The target was group V phospholipase A2 from mouse.

Target sequence: MKGLLTLAWFLACSVPAVPGGLLELKSMIEKVTGKNAFKNYGFYGCYCGWGGRGTPKDGTDWCCQMHDRCYGQLEEKDCAIRTQSYDYRYTNGLVICEHDSFCPMRLCACDRKLVYCLRRNLWTYNPLYQYYPNFLC

Starting minibinder: DPEEYEDMYDFFELMLESMPEMTEEEREELLEALEKMYQAYKRAYEAASSSGSGSSSGYDSEYFSFFLREIERMADEFRARLLAQ

Structure prediction before any mutation:
Amino acid sequence: MKGLLTLAWFLACSVPAVPGGLLELKSMIEKVTGKNAFKNYGFYGCYCGWGGRGTPKDGTDWCCQMHDRCYGQLEEKDCAIRTQSYDYRYTNGLVICEHDSFCPMRLCACDRKLVYCLRRNLWTYNPLYQYYPNFLC
Amino acid sequence: DPEEYEDMYDFFELMLESMPEMTEEEREELLEALEKMYQAYKRAYEAASSSGSGSSSGYDSEYFSFFLREIERMADEFRARLLAQ
Repeated sequence: MKGLLTLAWFLACSVPAVPGGLLELKSMIEKVTGKNAFKNYGFYGCYCGWGGRGTPKDGTDWCCQMHDRCYGQLEEKDCAIRTQSYDYRYTNGLVICEHDSFCPMRLCACDRKLVYCLRRNLWTYNPLYQYYPNFLC
Repeated sequence: DPEEYEDMYDFFELMLESMPEMTEEEREELLEALEKMYQAYKRAYEAASSSGSGSSSGYDSEYFSFFLREIERMADEFRARLLAQ
């Protein structure tokens, strides 16, 4: 039955895959904002990082909420957002996504939208939200 | 909330899967961020315990203790993989 092949596929997927996207996102955040991504945005507010509930704390947090939604839309389109890698260039303040395929282009576009939003909100970045416990959301 | 735990584990798994592609500096940055997050949770737990209030709105000492243990476990596993590389 086709179900047995599907089960074997799930078990095979326990093998670590080379993750895509996280390091591209980290790189893009750092080039565009000038801030270290893990330290400054890894656990920020209610939506930056693993969070996903409550009212966003500020503009920076709102950027991350929109990014979570952008990723959710790609998952609905069957993009493997956790493993999909892409290429981009950053020049003269612009992020240029270098793809003509749907999933890598749209993933890059989600990340581009995030980092532009983060840059626009740098002036209100609040260190009190930098390591924000999600149960307070 | 089981969904909250799954997001935490998913993020942790992504970080671990990204380690072979990280530089040593990047791994240290991530570990530092995890340790800072652990301390933020710990401070919030101590503040809630100090108030002696049952008004923690759906969170109790068992939830805080679970989150602290899991964040600490994740940081320990990440640190162990850093030393192995």

All structures here were computed, and every statement about binding is a prediction drawn from a modeled interface, not a measurement.

The first design changed the binder's E to Q at position 4 and A to H at position 40, and predicted binding was about the same. Q4 gave up a salt bridge with target R53 and hydrogen-bonded to the backbone of target N134, while binder D1 took over R53, perhaps compensating. H40 lay against target Y131 as the alanine had. The starting sequence remained the parent sequence.

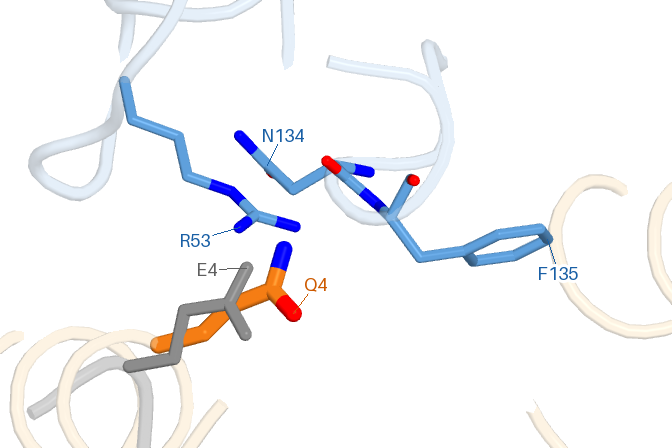
E to Q at binder position 4, with the old side chain gray, the new one orange, and target R53, N134 and F135 blue. The close-ups each come from a single predicted structure, whose polar contacts are dashed; the text follows the consensus of the predictions, so the two can differ.

Changing E to R at position 29 and Y to N at position 41 was predicted to diminish binding sharply. No reliable pose emerged, leaving only the old contacts to reason from. E29 had engaged target K26, N36 and K39, so arginine would bring positive charge near lysines. Y41 had covered target W50, P133 and F135, a surface that asparagine is probably too small and polar to fill. Either change could have been responsible, and both were dropped.

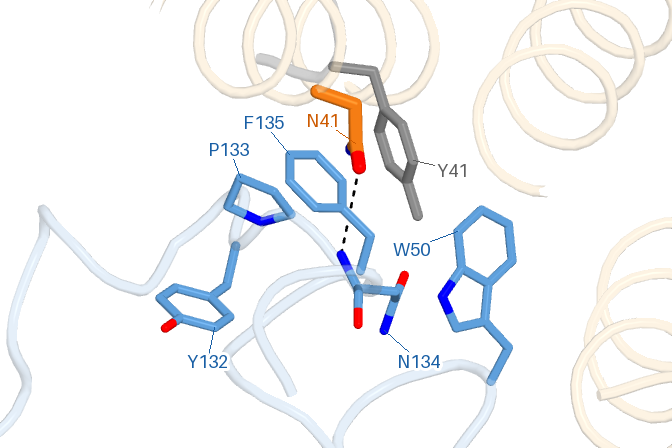
Y to N at binder position 41, with target W50, P133, N134 and F135.

With M to L at position 22 and A to V at position 44, predicted binding was far weaker, again without a dependable pose. In the parent sequence, M22 reached from a loop to target L23 and F38, and A44 sat on target F135. Both replacements were hydrophobic but branched, so shape may have been the problem. Neither was kept.

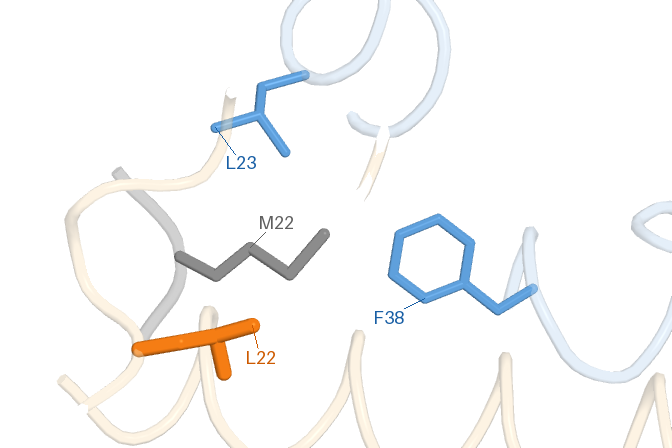
M to L at binder position 22, overlaid on the parent pose, with target L23 and F38.

The next design, E to Q at position 29 and A to H at position 33, was expected to hurt badly and was discarded. It could not be placed on the target with confidence. Glutamine removed the charge that had paired with target K26, while histidine put a polar ring where a methyl group had met target F38 and F43, plausibly crowding them.

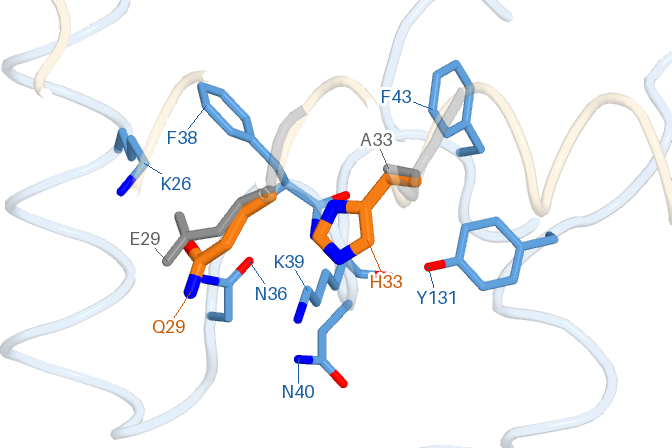
A to H at binder position 33 and E to Q at position 29, overlaid on the parent pose, with target K26, N36, F38, K39 and F43.

Changing E to Q at position 17 and Y to R at position 59 was predicted to be harmless but brought no gain. Q17 rested on target P19 just as the glutamate had, a contact that needs no charge. Loop position 59 made no consistent contact with either side chain. The parent sequence stood.

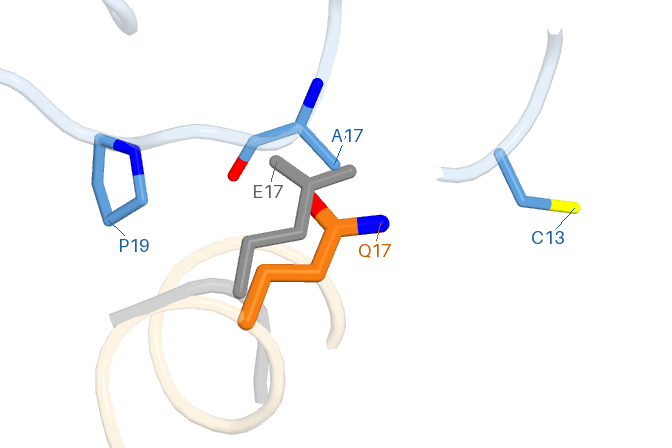
E to Q at binder position 17, with target A17 and P19.

Predicted binding also held level with E to D at both positions 29 and 32. The shorter D29 lost target K26 but kept its hydrogen bond to target N36 and formed a salt bridge with target K39, which D32 now only grazed. The acids seemed able to trade partners along this lysine-bearing patch, but the changes were not adopted.

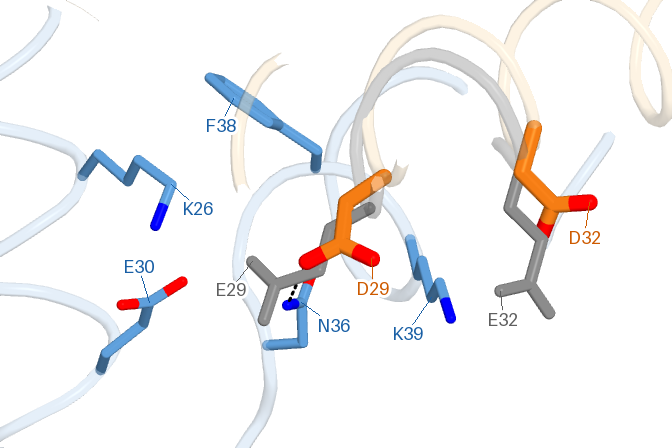
E to D at binder positions 29 and 32, with target K26, E30, N36 and K39.

Pairing E to Q at position 4 with E to D at position 17 made little predicted difference. Q4 stayed against target R53 without the salt bridge, and D17 nearly lost touch with target P19, which binder E21 picked up. Neither glutamate in helix 1 looked essential, and the parent sequence was retained.

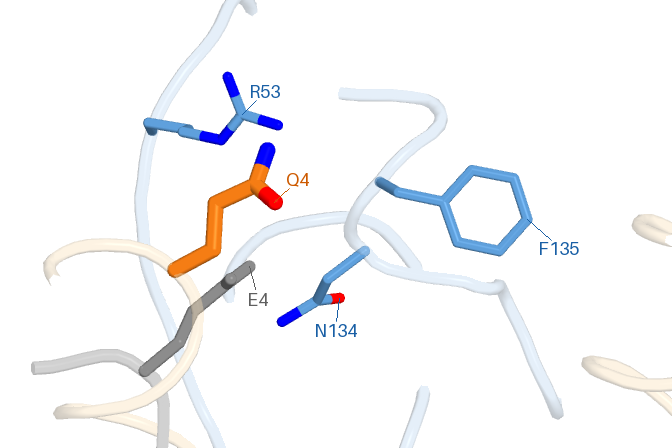
E to Q at binder position 4, with target R53, N134 and F135.

A design with M to Y at position 37 and F to L at position 64 was predicted to bind more tightly and became the parent sequence. M37, in helix 2, had lain among target F43, W50, Y131 and Y132. Y37 exchanged Y132 for P133 and hydrogen-bonded to the backbone of target N134, while binder Y41 lost its own bond to that backbone. L64 kept the contact with target F135, and binder A44 and F67 gained contacts with target P133 and N134, respectively. A ring with a polar tip plausibly suited an aromatic patch edged by exposed backbone, though the contribution of L64 could not be separated.

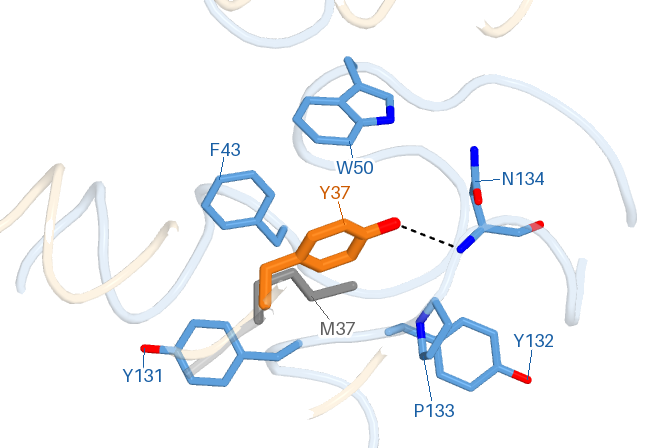
M to Y at binder position 37, with target F43, W50, Y131, P133 and N134.

Changing F to K at position 11 and E to V at position 21 was predicted to be very harmful, and was rejected. F11 had packed against target F43 and W50, whereas lysine retained only W50. V21 merely brushed the target, as E21 had. The binder shifted, and its E26 lost the salt bridge to target K26. Replacing a ring with a charge beside aromatic residues seemed the likelier cause.

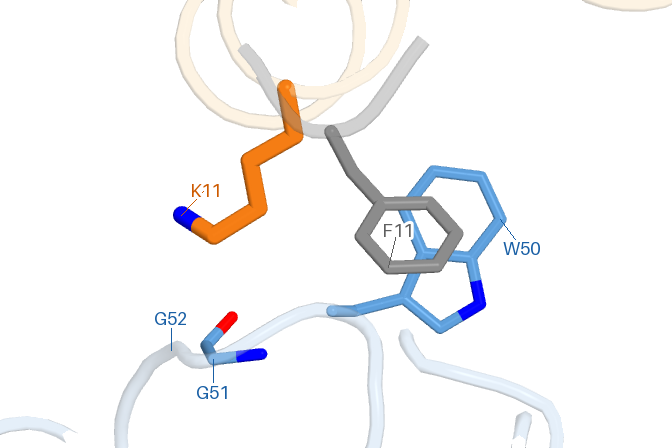
F to K at binder position 11, with the old binder overlaid on the new pose, near target W50 and G51.

With L to W at position 30 and A to W at position 44, predicted binding was essentially unchanged. W30 extended from target F38 to F43, and W44 added target L136 to P133 and F135. There was apparently room for both rings, but the extra contact brought no advantage and the parent sequence stayed.

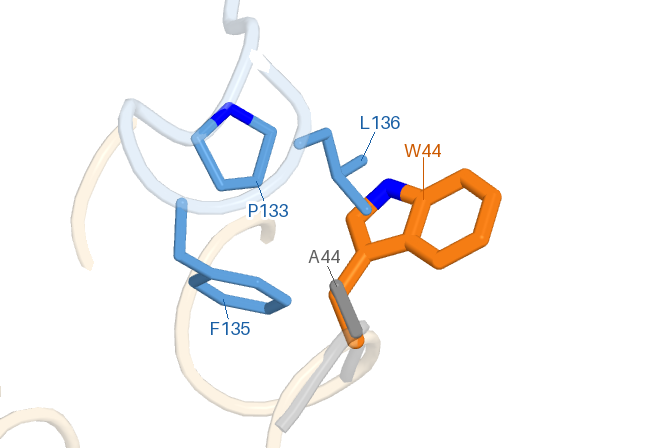
A to W at binder position 44, with target P133, F135 and L136.

Predicted binding was weaker after L to H at position 30 and Y to F at position 41, so neither went forward. H30 still touched target F38, and F41 still covered target P133 and F135. The pose moved, however, separating binder M22 from target F38 and breaking the salt bridge between binder E29 and target K26. Histidine may have been too polar for F38, although a role for the missing tyrosine hydroxyl could not be excluded.

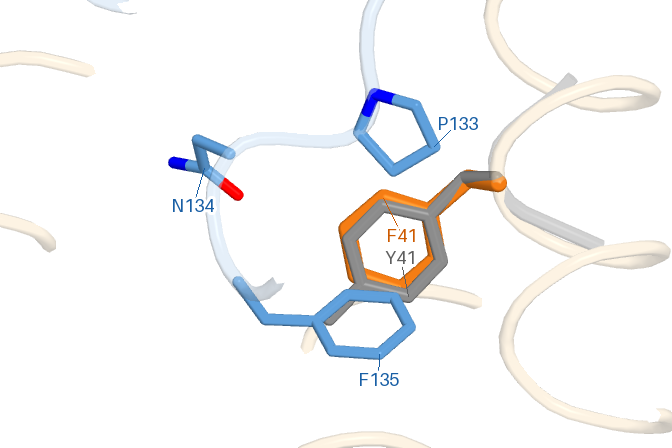
Y to F at binder position 41, with target P133, N134 and F135.

Changing L to K at position 30 and A to F at position 33 was predicted to diminish binding greatly, and this pair too was set aside. K30 remained on target F38, and F33 reached beyond target F38 and F43 to Y131. The binder again shifted, pulling its M22 off target F38 and its E26 off target K26. A charge against F38, or a bulky ring wedged under helix 2, could have displaced it.

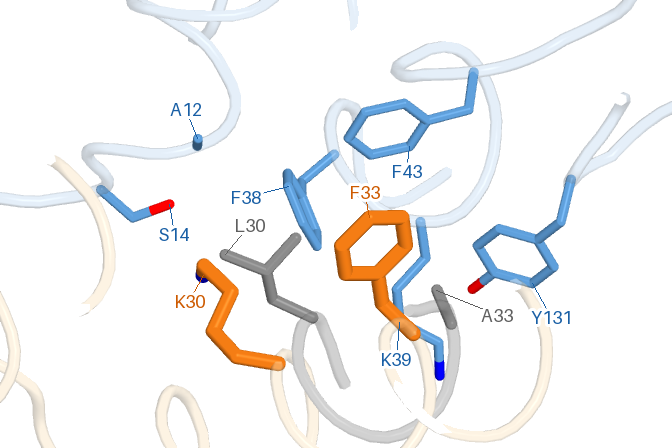
A to F at binder position 33 and L to K at position 30, with target F38, K39, F43 and Y131.

The combination of A to M at position 33 and A to W at position 44 was expected to hurt. M33 added target G42 to its contacts with F38 and F43, and W44 again reached target L136. Since W44 had been tolerated alongside W30, suspicion fell on M33, consistent with a site that had little spare room. The parent sequence was kept.

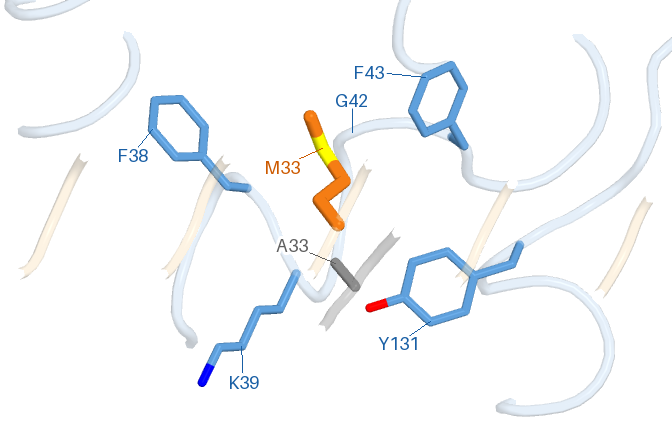
A to M at binder position 33, with target F38, G42 and F43.

Changing E to D at position 26 and A to K at position 44 was expected neither to help nor to hurt, and was not taken up. D26 preserved the salt bridge with target K26, although binder E29 lost its own. K44 lay along target P133, F135 and L136, presumably using its hydrocarbon stem and leaving its charge in solvent.

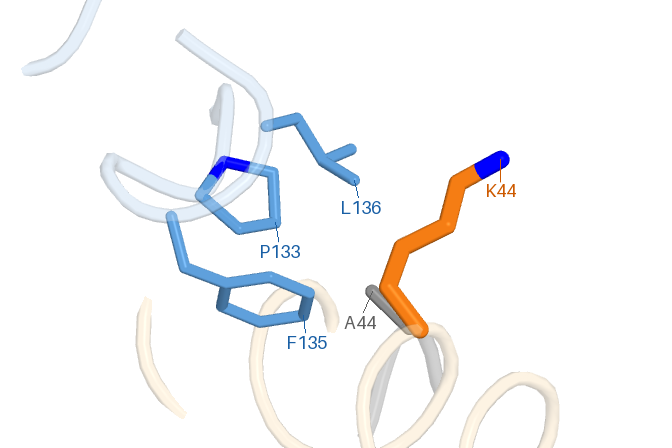
A to K at binder position 44, with target P133, F135 and L136.

A design carrying M to Y at position 22 and F to Y at position 67 was predicted to bind more weakly and was dropped. Y22 kept target L23 and F38, while Y67 lost the contact F67 had made with target N134. That loss, or a rigid ring fitting less well than methionine, might have mattered, but the contacts did not settle it.

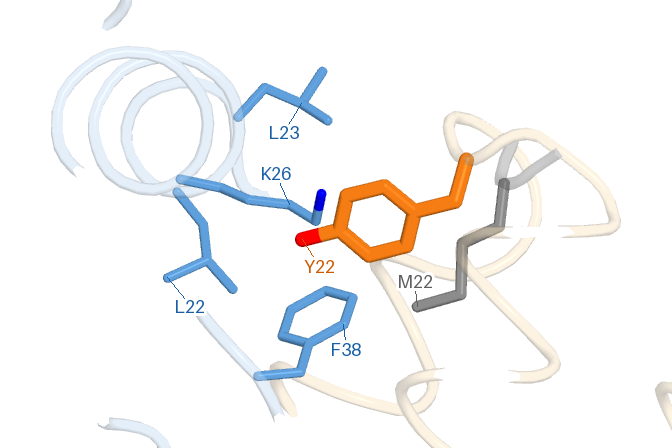
M to Y at binder position 22, with target L23 and F38.

Predicted binding hardly moved with D to E at position 10 and S to D at position 57. Both acids at position 10 only skimmed target R82, and loop position 57 had no lasting contact before or after. These sites appeared peripheral, and the parent sequence was left alone.

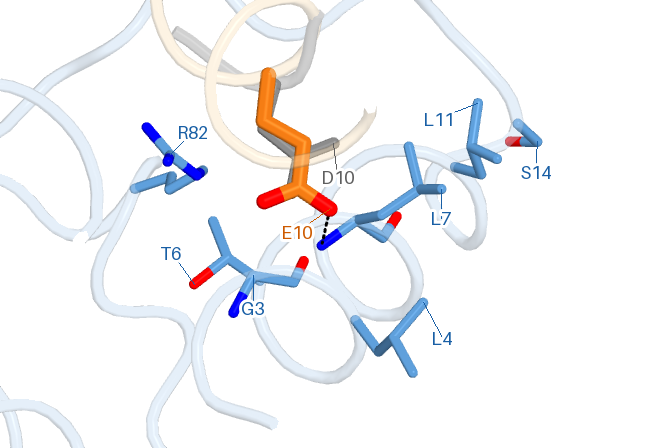
D to E at binder position 10, with target S14 and R82.

Changing D to V at position 10 and A to E at position 44 was likewise predicted to be neutral and was not retained. V10 packed against target R82, suggesting that no acid was needed there. E44 touched target P133, F135 and L136, as tryptophan and lysine had, so this site seemed indifferent to charge.

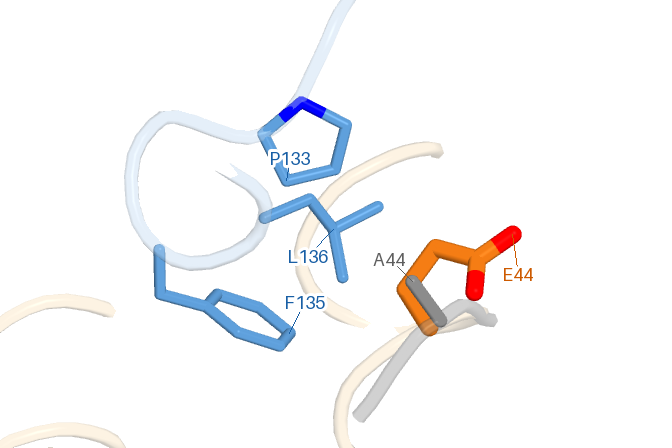
A to E at binder position 44, with target P133, F135 and L136.

With A to S at position 40 and F to M at position 67, predicted binding was stronger, and both changes were kept. S40 still lay against target Y131 and added a hydrogen bond to its backbone, something neither alanine nor histidine had shown. M67, in helix 3, left target N134 for W50, which binder E4 also now touched. A small hydroxyl beside exposed backbone and a flexible hydrophobic chain against tryptophan were both plausible gains, but neither was tested alone.

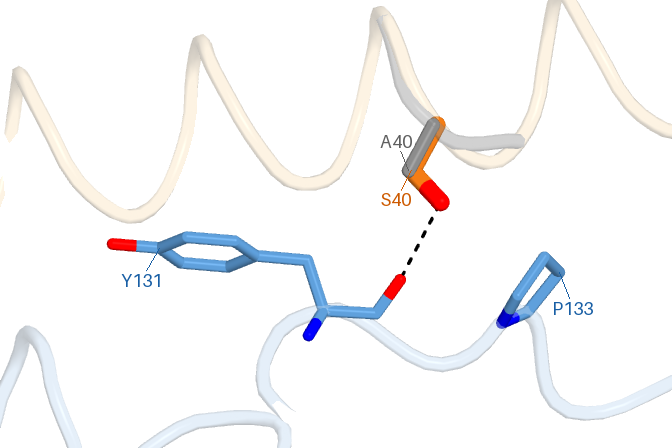
A to S at binder position 40, with target Y131 and P133.

That design, carrying Y37, S40, L64 and M67, was the best overall. It had a confidently modeled interface and was predicted to bind far more tightly than the starting sequence.

Final sequence: DPEEYEDMYDFFELMLESMPEMTEEEREELLEALEKYYQSYKRAYEAASSSGSGSSSGYDSEYLSFMLREIERMADEFRARLLAQ

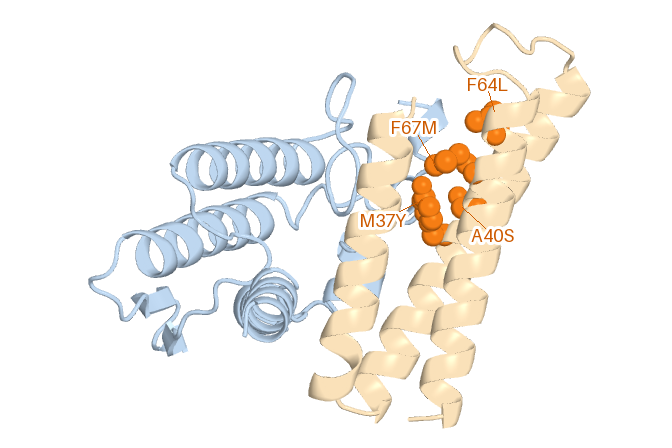
The final complex, with the target pale blue, the binder pale orange, and side chains that differ from the start as orange spheres.

Overall, the predictions favored hydrophobic cover for the target's aromatic surface, with hydrogen bonds to the backbone beside it. Binder M8, F11, Y37 and M67 surrounded target W50, while F11, A33, L34 and Y37 met target F43. Binder M22 and L30 covered target F38, and Y41 and L64 lay on target F135, joined in the final model by Y59, which also hydrogen-bonded to target R53. Binder Y37 and S40 bonded to the backbone of target N134 and Y131, respectively. Acids at binder positions 26, 29 and 32 complemented target K26 and K39, with aspartate tolerated in place of glutamate.

Because changes came in pairs, the cautions remained inferences. The predictions disfavored designs that enlarged binder A33, put lysine at position 11, made position 30 polar or charged, removed the acid at position 29, or replaced M22 or Y41. Positions 4, 10 and 17 were forgiving, and position 44 accepted tryptophan, lysine and glutamate, leaving valine in doubt, but simply adding contacts there brought no predicted gain.